# Side-chain changes in an antibody Fv against a Frankia cupin

## The site

A protein surface made mostly of loops, rich in aspartate, glutamate, proline and alanine, poses an awkward chemical problem. Its carboxylates are well solvated by water, so a binder must compensate for any it buries, while the small nonpolar residues between them offer only shallow surfaces to grip. The target here, a cupin type-2 domain-containing protein from Frankia, presents such a site to an antibody Fv. All structures and outcomes described below are model predictions, and none has been measured experimentally.

Target sequence: MALRRVVTGAGPDGAGIFVQDGPAPHVITNDSRPGLEVSYLWSTEEPPSVPGSGAESTRLDQEPVPPAGGTRLISVTYPPGFGLREPAARPPADVDDAAAAPFDDSLLHTTETVDYGVVLRGEICIVLAGGAERALAAGDVLVHNGAAHGWRNRRDEPAVVLYVIVGGRAVGH

Starting antibody: VH: QVQLQESGPGLVAPSQSLSITCTVSGFSLTKYSINWVRQPPGKGLEWLGMILFFGREYYNSALKSRLSISKDNSKSQVFLKMNSLHTDDTARYYCARNGTNTLLYWGQGTTLTVSS VL: DIVLTQSPASLSASVGETVTITCRASGNIFFVLAWYQQKQGKSPQLLVYYAKWLADGVPSRFSGSGSGTQYSLKINSLQPDDFGSYYCQHMTSSSVTFGGGTKLEIK

Modelled complex:
């Protein structure tokens, strides 16, 4: 489900203006995980200059994980049963899913980020190494500090989670 | 028709640097990621690193300090650089394009010999 | 990082036999496993992706199976063209890992 995105910027005299109002332009899918959708809502590659122009910051070909000091504002739709089963049908053989791979959670993932999440709809489970998990329902807030994790949708309905992803620096091994 | 072709120096002295170019056709480097894999004579496959279509690079942790991958999307070229070569780096070097969690298309490879 | 342990390292078999090659992962890889065939002097070629699906053009005498940490490639009724090396492979968002390989030789 597309979210309404309202973007403000500075006009010619420095006054605030509405630059965009509507659905965000860039959605990433994973053909190996039908129904998984990642909507790019905003992106920064470094601390922003303020006030900003409000020019479109997202690109379909951008890196999904921000660099240190950068951010991504995204929404993720997790289809029913996400992370629980192999696909019932033959996946396409010739698709590069790298843009969605950090969000493909049949595997546990480590990212160099701090993630703030709010569940907008449905229910999603976060799974940590060792199998510990928590279910998060609409209105619940997640703060995830970069440990290996995965996601499971154990419900019959889609889950939608809004994330602010803040690029960090990895602690060396 | 998807094609990848590696070109490199063939013979290099120890302690020198390697530079290999992968030239691709039949697809865009803005849509597909490229991996580098090597195979020493008589040995198995060893992944060296990759450059994702959006530009992020990842490396084999054991070799990371000596490796650099870059690309030029407009020239359809991907570059592998390896510093401080040893004779153990003698191998056939491949570039390969992603498929669905796979390396679906491979170049024919180019042989590097590191010898005095 | 996931480690793939492939066995056996080498295997001798006759034309017409059925063989099985195994790949064990150090953690659950949820079917994200591919198999490659490499003939002498050639580049690897994809046989199986996502644990069990045959790549285009691969004969049905090849089959992949497994789940969790244990995966297998089975070759029914070996043909002369099947002799060579076989590799399993796993991919994450940040890495690619190969098994150590299995050399399949004619007995």
């Amino acid at each position: 489900m597309a979210l309404r995105r309202v973007v403000t910027g500075a006009g010619p005299d420095g006054a605030g203006i509405f630059v965009q109002d509507g659905p965000a332009p860039h959605v990433i899918t994973n053909d190996s995980r039908p129904g998984l959708e990642v909507s790019y809502l905003w992106s920064t590659e470094e601390p922003p200059s303020v006030p900003g122009s409000g020019a479109e910051s997202t690109r379909l070909d951008q890196e999904p994980v921000p660099p240190a000091g950068g951010t991504r504002l995204i929404s993720v739709t997790y289809p029913p049963g996400f992370g629980l089963r192999e696909p019932a049908a033959r996946p396409p053989a010739d698709v590069d899913d790298a843009a969605a791979a950090p969000f493909d959670d049949s595997l546990l993932h480590t990212t160099e980020t701090v993630d703030y999440g709010v569940v907008l709809r449905g229910e999603i489970c976060i799974v940590l190494a060792g199998g510990a998990e928590r279910a998060l329902a609409a209105g619940d807030v997640l703060v995830h500090n970069g440990a290996a994790h995965g996601w499971r949708n154990r419900r019959d309905e889609p889950a939608v989670v809004l994330y602010v992803i803040v690029g960090g620096r990895a602690v060396g091994h | 028709q998807v094609q990848l072709q590696e070109s490199g120096p063939g013979l290099v002295a120890p302690s020198q640097s390697l530079s290999i170019t992968c030239t691709v056709s039949g697809f865009s480097l803005t849509k597909y990621s490229i991996n580098w894999v090597r195979q020493p004579p008589g040995k198995g496959l060893e992944w060296l690193g990759m450059i994702l279509f959006f530009g992020r690079e990842y490396y084999n942790s054991a070799l990371k300090s000596r490796l650099s991958i870059s690309k030029d999307n407009s020239k359809s070229q991907v570059f592998l650089k390896m510093n401080s070569l040893h004779t153990d780096d003698t191998a056939r070097y491949y570039c390969a394009r992603n498929g669905t969690n796979t390396l679906l298309y491979w170049g024919q490879g180019t042989t590097l010999t590191v010898s005095s | 990082d996931i480690v793939l342990t492939q066995s056996p390292a080498s295997l001798s078999a006759s034309v017409g036999e059925t063989v099985t090659i195994t790949c064990r992962a150090s953690g659950n890889i949820f079917f994200v496993l591919a198999w490659y065939q490499q003939k002498q002097g050639k580049s690897p070629q994809l046989l199986v992706y996502y644990a069990k699906w045959l790549a285009d053009g691969v004969p049905s005498r090849f089959s992949g199976s497994g789940s969790g940490t244990q995966y297998s490639l089975k070759i029914n009724s070996l043909q002369p063209d099947d002799f060579g090396s076989y590799y399993c492979q796993h991919m994450t968002s940040s890495s690619v890992t190969f098994g150590g390989g299995t050399k399949l030789e004619i007995k």

Numbering runs sequentially along each chain and follows no antibody scheme. Antibody residues are marked heavy or light, and all others belong to the target. Each round changes the running best, initially the starting antibody, and is compared with it.

## Light CDR1 and the contacts from Arg90 to Asp96

Round 1 makes the change light F30K in CDR1, where the phenylalanine rests against Ser106 and Leu107. The variant is level with the running best by the score and is not kept. Lysine preserves both contacts and adds a hydrogen bond to the Ser106 backbone, but it also brings a positive charge near Arg152. The new bond and the repulsion may cancel.

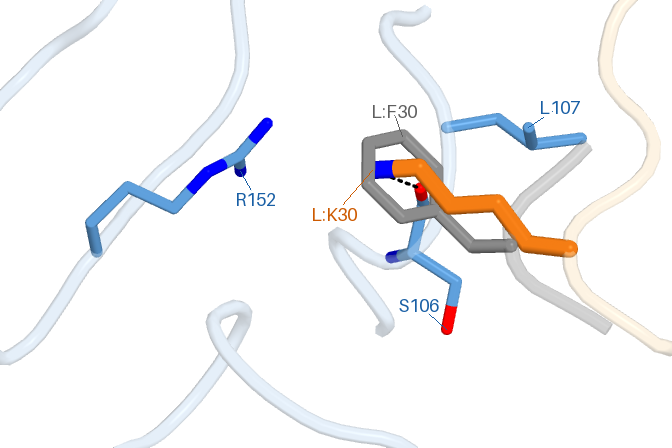
Light F30K is shown with target Ser106, Leu107 and Arg152, with the old side chain gray, the new one orange and target residues blue. The close-ups each come from a single predicted structure, whose polar contacts are dashed; the discussion ignores those that don't recur across predictions.

Round 2 pairs heavy S33K with heavy G99I. Heavy Ser33, in CDR1, hydrogen-bonds to Asp96 through both backbone and side chain, while heavy Gly99, in CDR3, grazes the stretch from Ala93 to Asp96. By the score, the pair is far inferior. The model cannot place the antibody reliably, so there are no new contacts to read. Both changes enlarge small residues beside the same loop, which suggests crowding, although their effects cannot be separated.

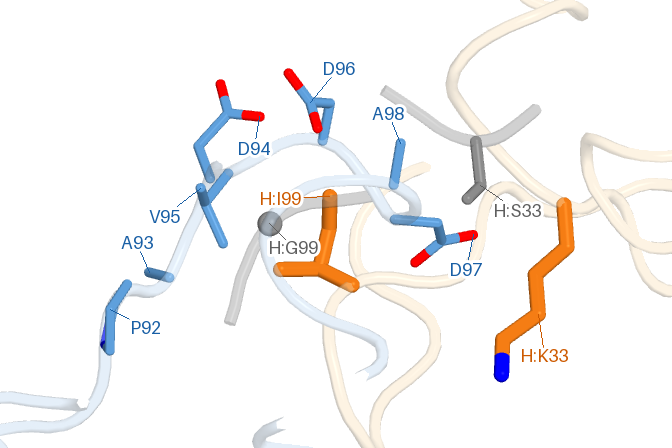
Heavy G99I and heavy S33K are shown with the target segment from Pro92 to Ala98.

Round 3 combines heavy S33W, at the serine that holds Asp96, with light Y49F. This framework tyrosine hydrogen-bonds to Arg90 and the Pro91 backbone, and lies against Pro91, Pro92 and Ala93. The result is far inferior by the score, again without a trustworthy predicted complex. Tryptophan may not fit where serine sits, and phenylalanine lacks the tyrosine's hydrogen-bonding hydroxyl. Either or both could be responsible.

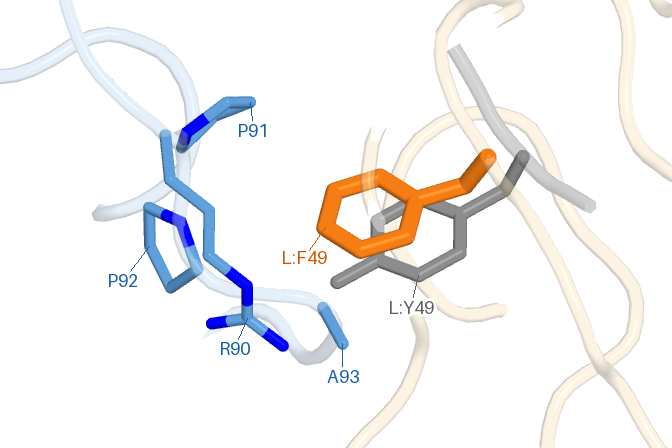
Light Y49F is shown with target Arg90, Pro91, Pro92 and Ala93.

Round 4 introduces heavy Y32R and light S93G. Heavy Tyr32, in CDR1, bonds to the Asp94 backbone and leans on Asp96, while light Ser93, in CDR3, touches Ala101. The score leaves this variant about even with the running best, which stands. Arginine keeps the tyrosine's contacts and adds packing and a salt bridge with Asp94. However, glycine scarcely reaches Ala101, and heavy Asn98 loses its contact with Asp96, so gains and losses may balance.

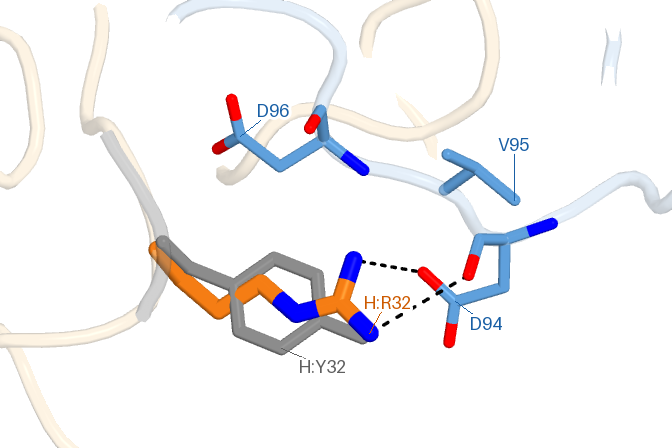
Heavy Y32R is shown with target Asp94, Val95 and Asp96.

## Heavy CDR2 and the surrounding loops

In round 5 the changes are heavy Y58D and heavy N101R. Heavy Tyr58, in CDR2, has no consistent contact with the target, and heavy Asn101, in CDR3, only brushes Ser32. The pair makes no appreciable difference by the score and is dropped. The aspartate also finds no partner, whereas the arginine forms salt bridges with Asp97 and Asp104. Heavy Leu52 meanwhile loses its contact with Ala98. Exposed salt bridges may repay little more than the cost of displacing water.

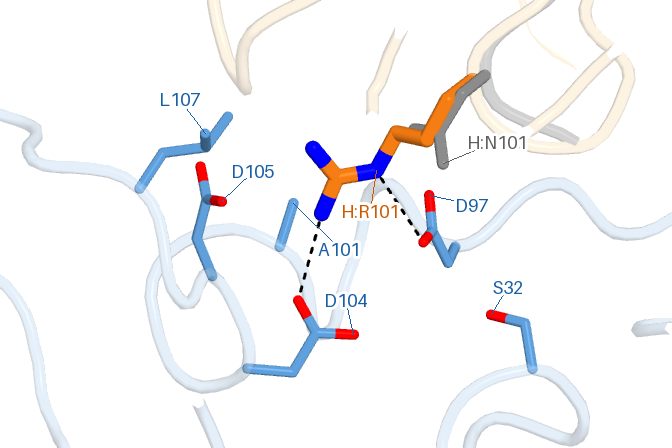
Heavy N101R is shown with target Ser32, Asp97, Ala101, Asp104, Asp105 and Leu107.

Round 6 joins heavy S33K to light L54R. The serine bonds to Asp96, and light Leu54, in CDR2, bonds through its backbone to Arg90. This combination is inferior by the score. Light Arg54 retains the backbone bond, but the antibody shifts, and heavy Lys33 pairs with Asp97 instead of holding Asp96. Heavy Tyr32 loses its bond to Asp94, heavy Leu52 leaves Ala98 and heavy Phe53 leaves Asp96. The long lysine probably disturbs a close fit, though the second change may contribute.

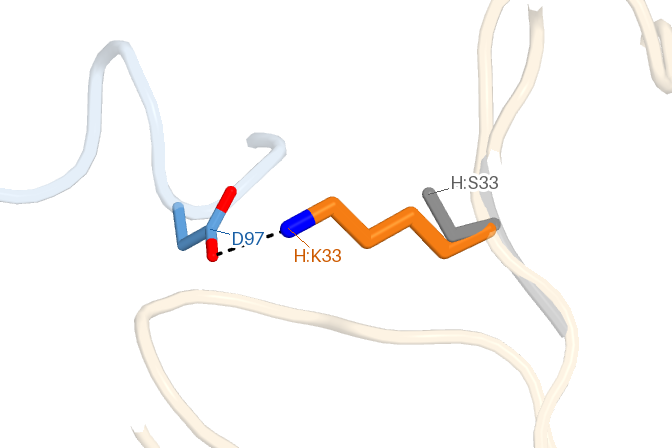
Heavy S33K is shown near target Asp97, with the old binder laid onto the new pose.

Round 7 tests heavy G99K together with light F30Y. The glycine skims Ala93 through Asp96, and the phenylalanine covers Ser106 and Leu107. The variant proves far inferior by the score and yields no dependable binding mode. Suspicion falls on heavy position 99, because light position 30 has already tolerated lysine and both variants that replace the glycine fare badly. There may be no room for a side chain here, although neither round tests this alone.

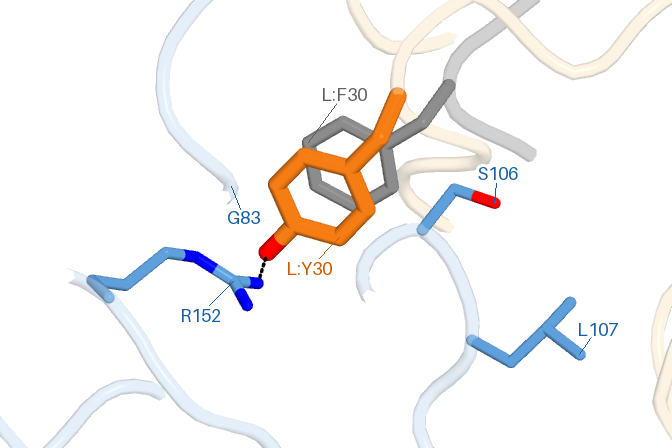
Light F30Y is shown with target Gly83, Ser106, Leu107 and Arg152.

Round 8 makes heavy L52D and heavy Y105F. The CDR2 leucine sits against Ala98, and the CDR3 tyrosine has only a glancing contact with Asp94. The score marks the pair as inferior. Heavy Phe105 remains marginal, but heavy Asp52 has no stable partner and the antibody moves. Heavy Phe53 leaves Ala98 and Ala99, heavy Tyr32 loses its Asp94 bond, and new contacts appear with Arg134, Asp140 and Asp156. A plausible cause is that a carboxylate suits neither the alanine patch nor its acidic surroundings.

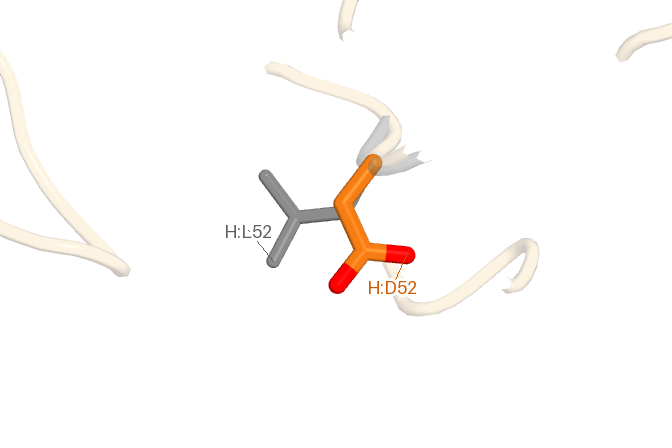
Heavy L52D is shown with the old binder laid onto the new pose and no target residue close enough to be drawn.

## Heavy CDR3, heavy CDR1 and the aspartate cluster

Round 9 makes the single change heavy N98R, at a CDR3 asparagine that lies against Asp96. It is superior by the score and becomes the running best. Arginine extends along Asp96, Asp97 and Ala98 and forms salt bridges with both aspartates. Heavy Asn101 now hydrogen-bonds to Asp97 and light Ser93 reaches Pro102, although heavy Tyr32 gives up its Asp94 bond. The likely benefit is a long, positive side chain that complements adjacent carboxylates while settling the neighboring residues.

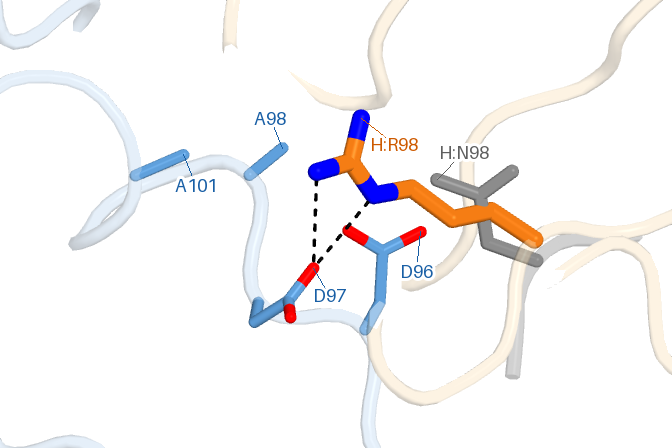
Heavy N98R is shown with target Asp96, Asp97, Ala98 and Ala101.

Round 10 applies heavy Y32A to a tyrosine that now only packs against Asp96. The variant is on a par with the running best by the score and is not retained. Alanine hardly reaches Asp96, but heavy Tyr105 gains packing and a hydrogen bond with Asp94. The ring at heavy position 32 appears dispensable, perhaps because this neighbor compensates.

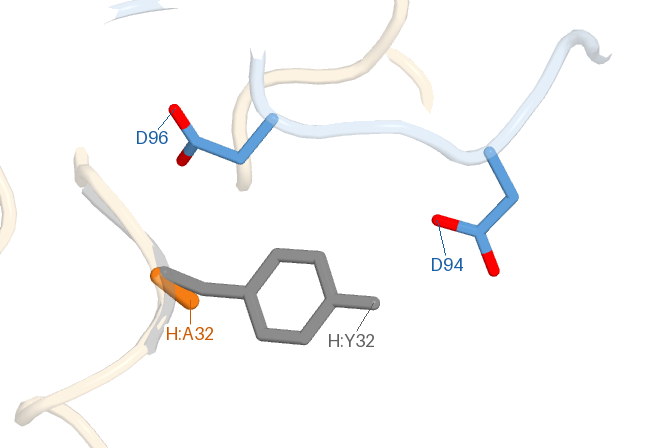
Heavy Y32A is shown with target Asp94 and Asp96.

Round 11 tries heavy N101Y, where the asparagine holds Asp97 through backbone and side-chain hydrogen bonds. By the score, little changes, and the running best stays. Tyrosine keeps the backbone bond, packs against Asp97 and Ala101 and hydrogen-bonds to Asp104, while light Val32 gains contact with Leu107. These additions may only make up for the lost side-chain bond to Asp97.

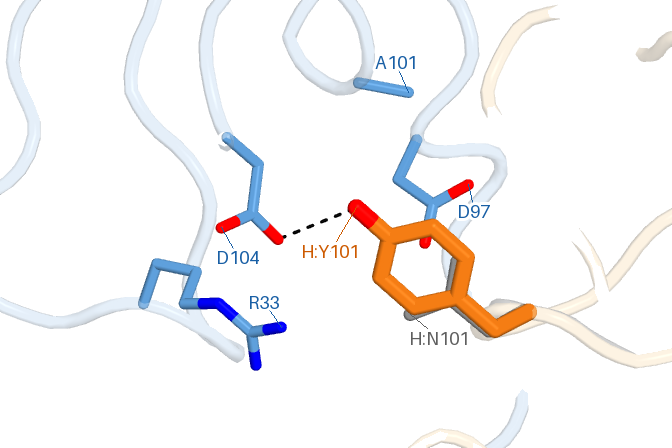
Heavy N101Y is shown with target Arg33, Asp97, Ala101 and Asp104.

## The tip of heavy CDR3 and its neighbors

Round 12 combines heavy Y32R with heavy T100Q. The tyrosine leans on Asp96. The threonine hydrogen-bonds to the backbones of Pro92, Ala93 and Val95, and its own backbone also pairs with the last two. The combination is superior by the score, and both changes are carried forward. Heavy Arg32 forms a salt bridge with Asp94. Heavy Gln100 preserves the backbone pairing but turns its side chain to bond with Asn30 and Ser32, and light Val32 picks up Leu107. Charge pairing and the reach to a second target loop may both help, but neither is isolated.

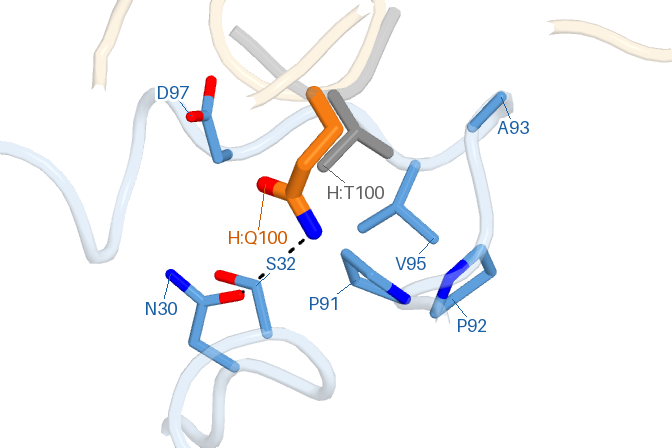
Heavy T100Q is shown with target Asn30, Ser32, Pro91, Pro92, Ala93, Val95 and Asp97.

Round 13 makes heavy R98H. At this stage the arginine lies along Asp96, Asp97 and Ala98, with a salt bridge to Asp97. Histidine is inferior by the score, so arginine stays. The ring touches only Asp96, as the original asparagine does. Both residues are shorter than arginine and largely or wholly uncharged, which suggests that this position rewards reach and positive charge.

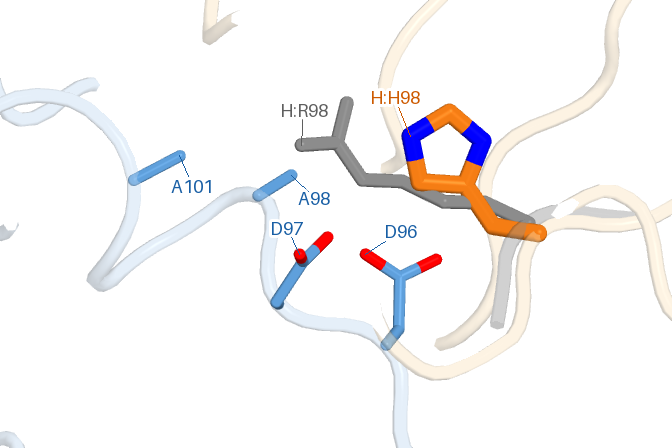
Heavy R98H is shown with target Asp96, Asp97, Ala98 and Ala101.

Round 14 pairs heavy Q100T with heavy N101R. The glutamine's side chain bonds to Asn30 and Ser32, and the asparagine bonds to Asp97. The score finds the variant comparable to the running best, and it is set aside. Threonine returns to the target backbone from Pro92 to Val95. Heavy Arg101 forms salt bridges with Asp97, Asp104 and Asp105, and heavy Arg98 regains its bridge to Asp96. These may offset the lost glutamine bonds, or the two arrangements may simply be equivalent. As in round 5, the extra charge comes with no net advantage.

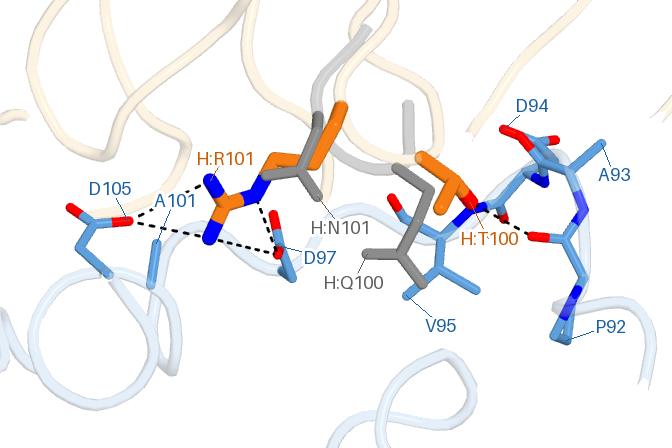
Heavy Q100T and heavy N101R are shown with target Pro92, Ala93, Asp94, Val95, Asp97, Ala101 and Asp105.

Round 15 brings together heavy N101Y and light Y50F. The asparagine bonds to Asp97, while light Tyr50, in CDR2, hydrogen-bonds to Arg33 and rests on Pro87. By the score, this pair is superior, and it becomes the running best. Heavy Tyr101 keeps the backbone bond to Asp97, hydrogen-bonds to Asn30 and Asp104, and packs against Ser32, Asp97 and Asp104. Light Phe50 gives up the hydrogen bond but packs against Ser32, Arg33, Pro87 and Pro91. The two rings may cooperate in enclosing the loop around Ser32. Heavy N101Y alone is neutral in round 11, but the background has since changed, so neither change can take sole credit.

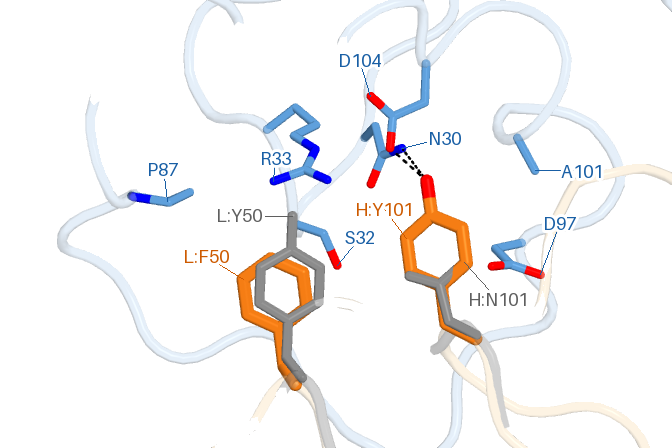
Light Y50F and heavy N101Y are shown with target Asn30, Ser32, Arg33, Pro87, Asp97, Ala101 and Asp104.

## The assembled interface

The best design overall comes from round 15 and carries heavy Y32R, N98R, T100Q and N101Y with light Y50F. It is far superior to the starting antibody by the score, and its interface is predicted with confidence.

Final antibody: VH: QVQLQESGPGLVAPSQSLSITCTVSGFSLTKRSINWVRQPPGKGLEWLGMILFFGREYYNSALKSRLSISKDNSKSQVFLKMNSLHTDDTARYYCARRGQYTLLYWGQGTTLTVSS VL: DIVLTQSPASLSASVGETVTITCRASGNIFFVLAWYQQKQGKSPQLLVYFAKWLADGVPSRFSGSGSGTQYSLKINSLQPDDFGSYYCQHMTSSSVTFGGGTKLEIK

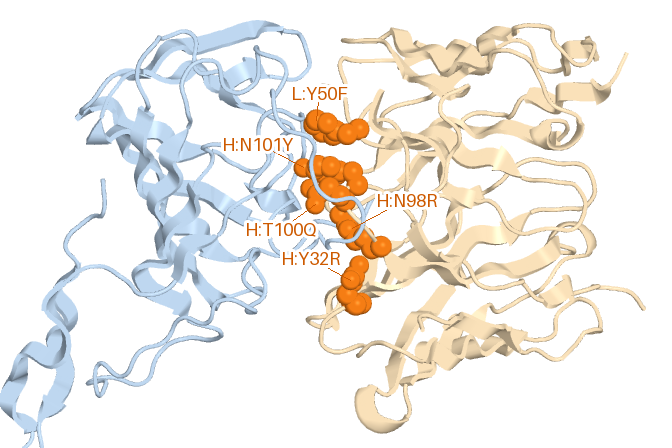
The whole final complex is shown with the target pale blue, the binder pale orange and the side chains that differ from the start as orange spheres.

## What the site asks of a binder

The predictions favor positive charge at particular places along the acidic loop. The best-supported choice is arginine at heavy 98, facing Asp96 and Asp97. Heavy Arg32 and Arg97 pair with Asp94, although position 32 is permissive. Heavy 100 and 101 anchor the loop through their backbones. In the best design their glutamine and tyrosine side chains also reach Asn30, Ser32 and Asp104, though neither shows a benefit alone.

Around this center, the models favor nonpolar and aromatic surfaces. Heavy Leu52, Phe53 and Phe54 gather around Ala98, light Tyr49 and Phe50 cover the prolines, and light Phe30 and Val32 meet Leu107. At the edges, heavy Arg56 pairs with Glu63 and light Lys52 with Glu86, contacts that no round tests directly.

On the evidence of paired changes, the predictions favor keeping heavy Ser33 and Gly99 small, retaining the light Tyr49 hydroxyl and avoiding an acid at heavy 52. They give no support to adding positive charge indiscriminately. A new salt bridge appears to help only where the side chain fits and leaves the close hold on the Ala93 to Asp97 loop largely intact.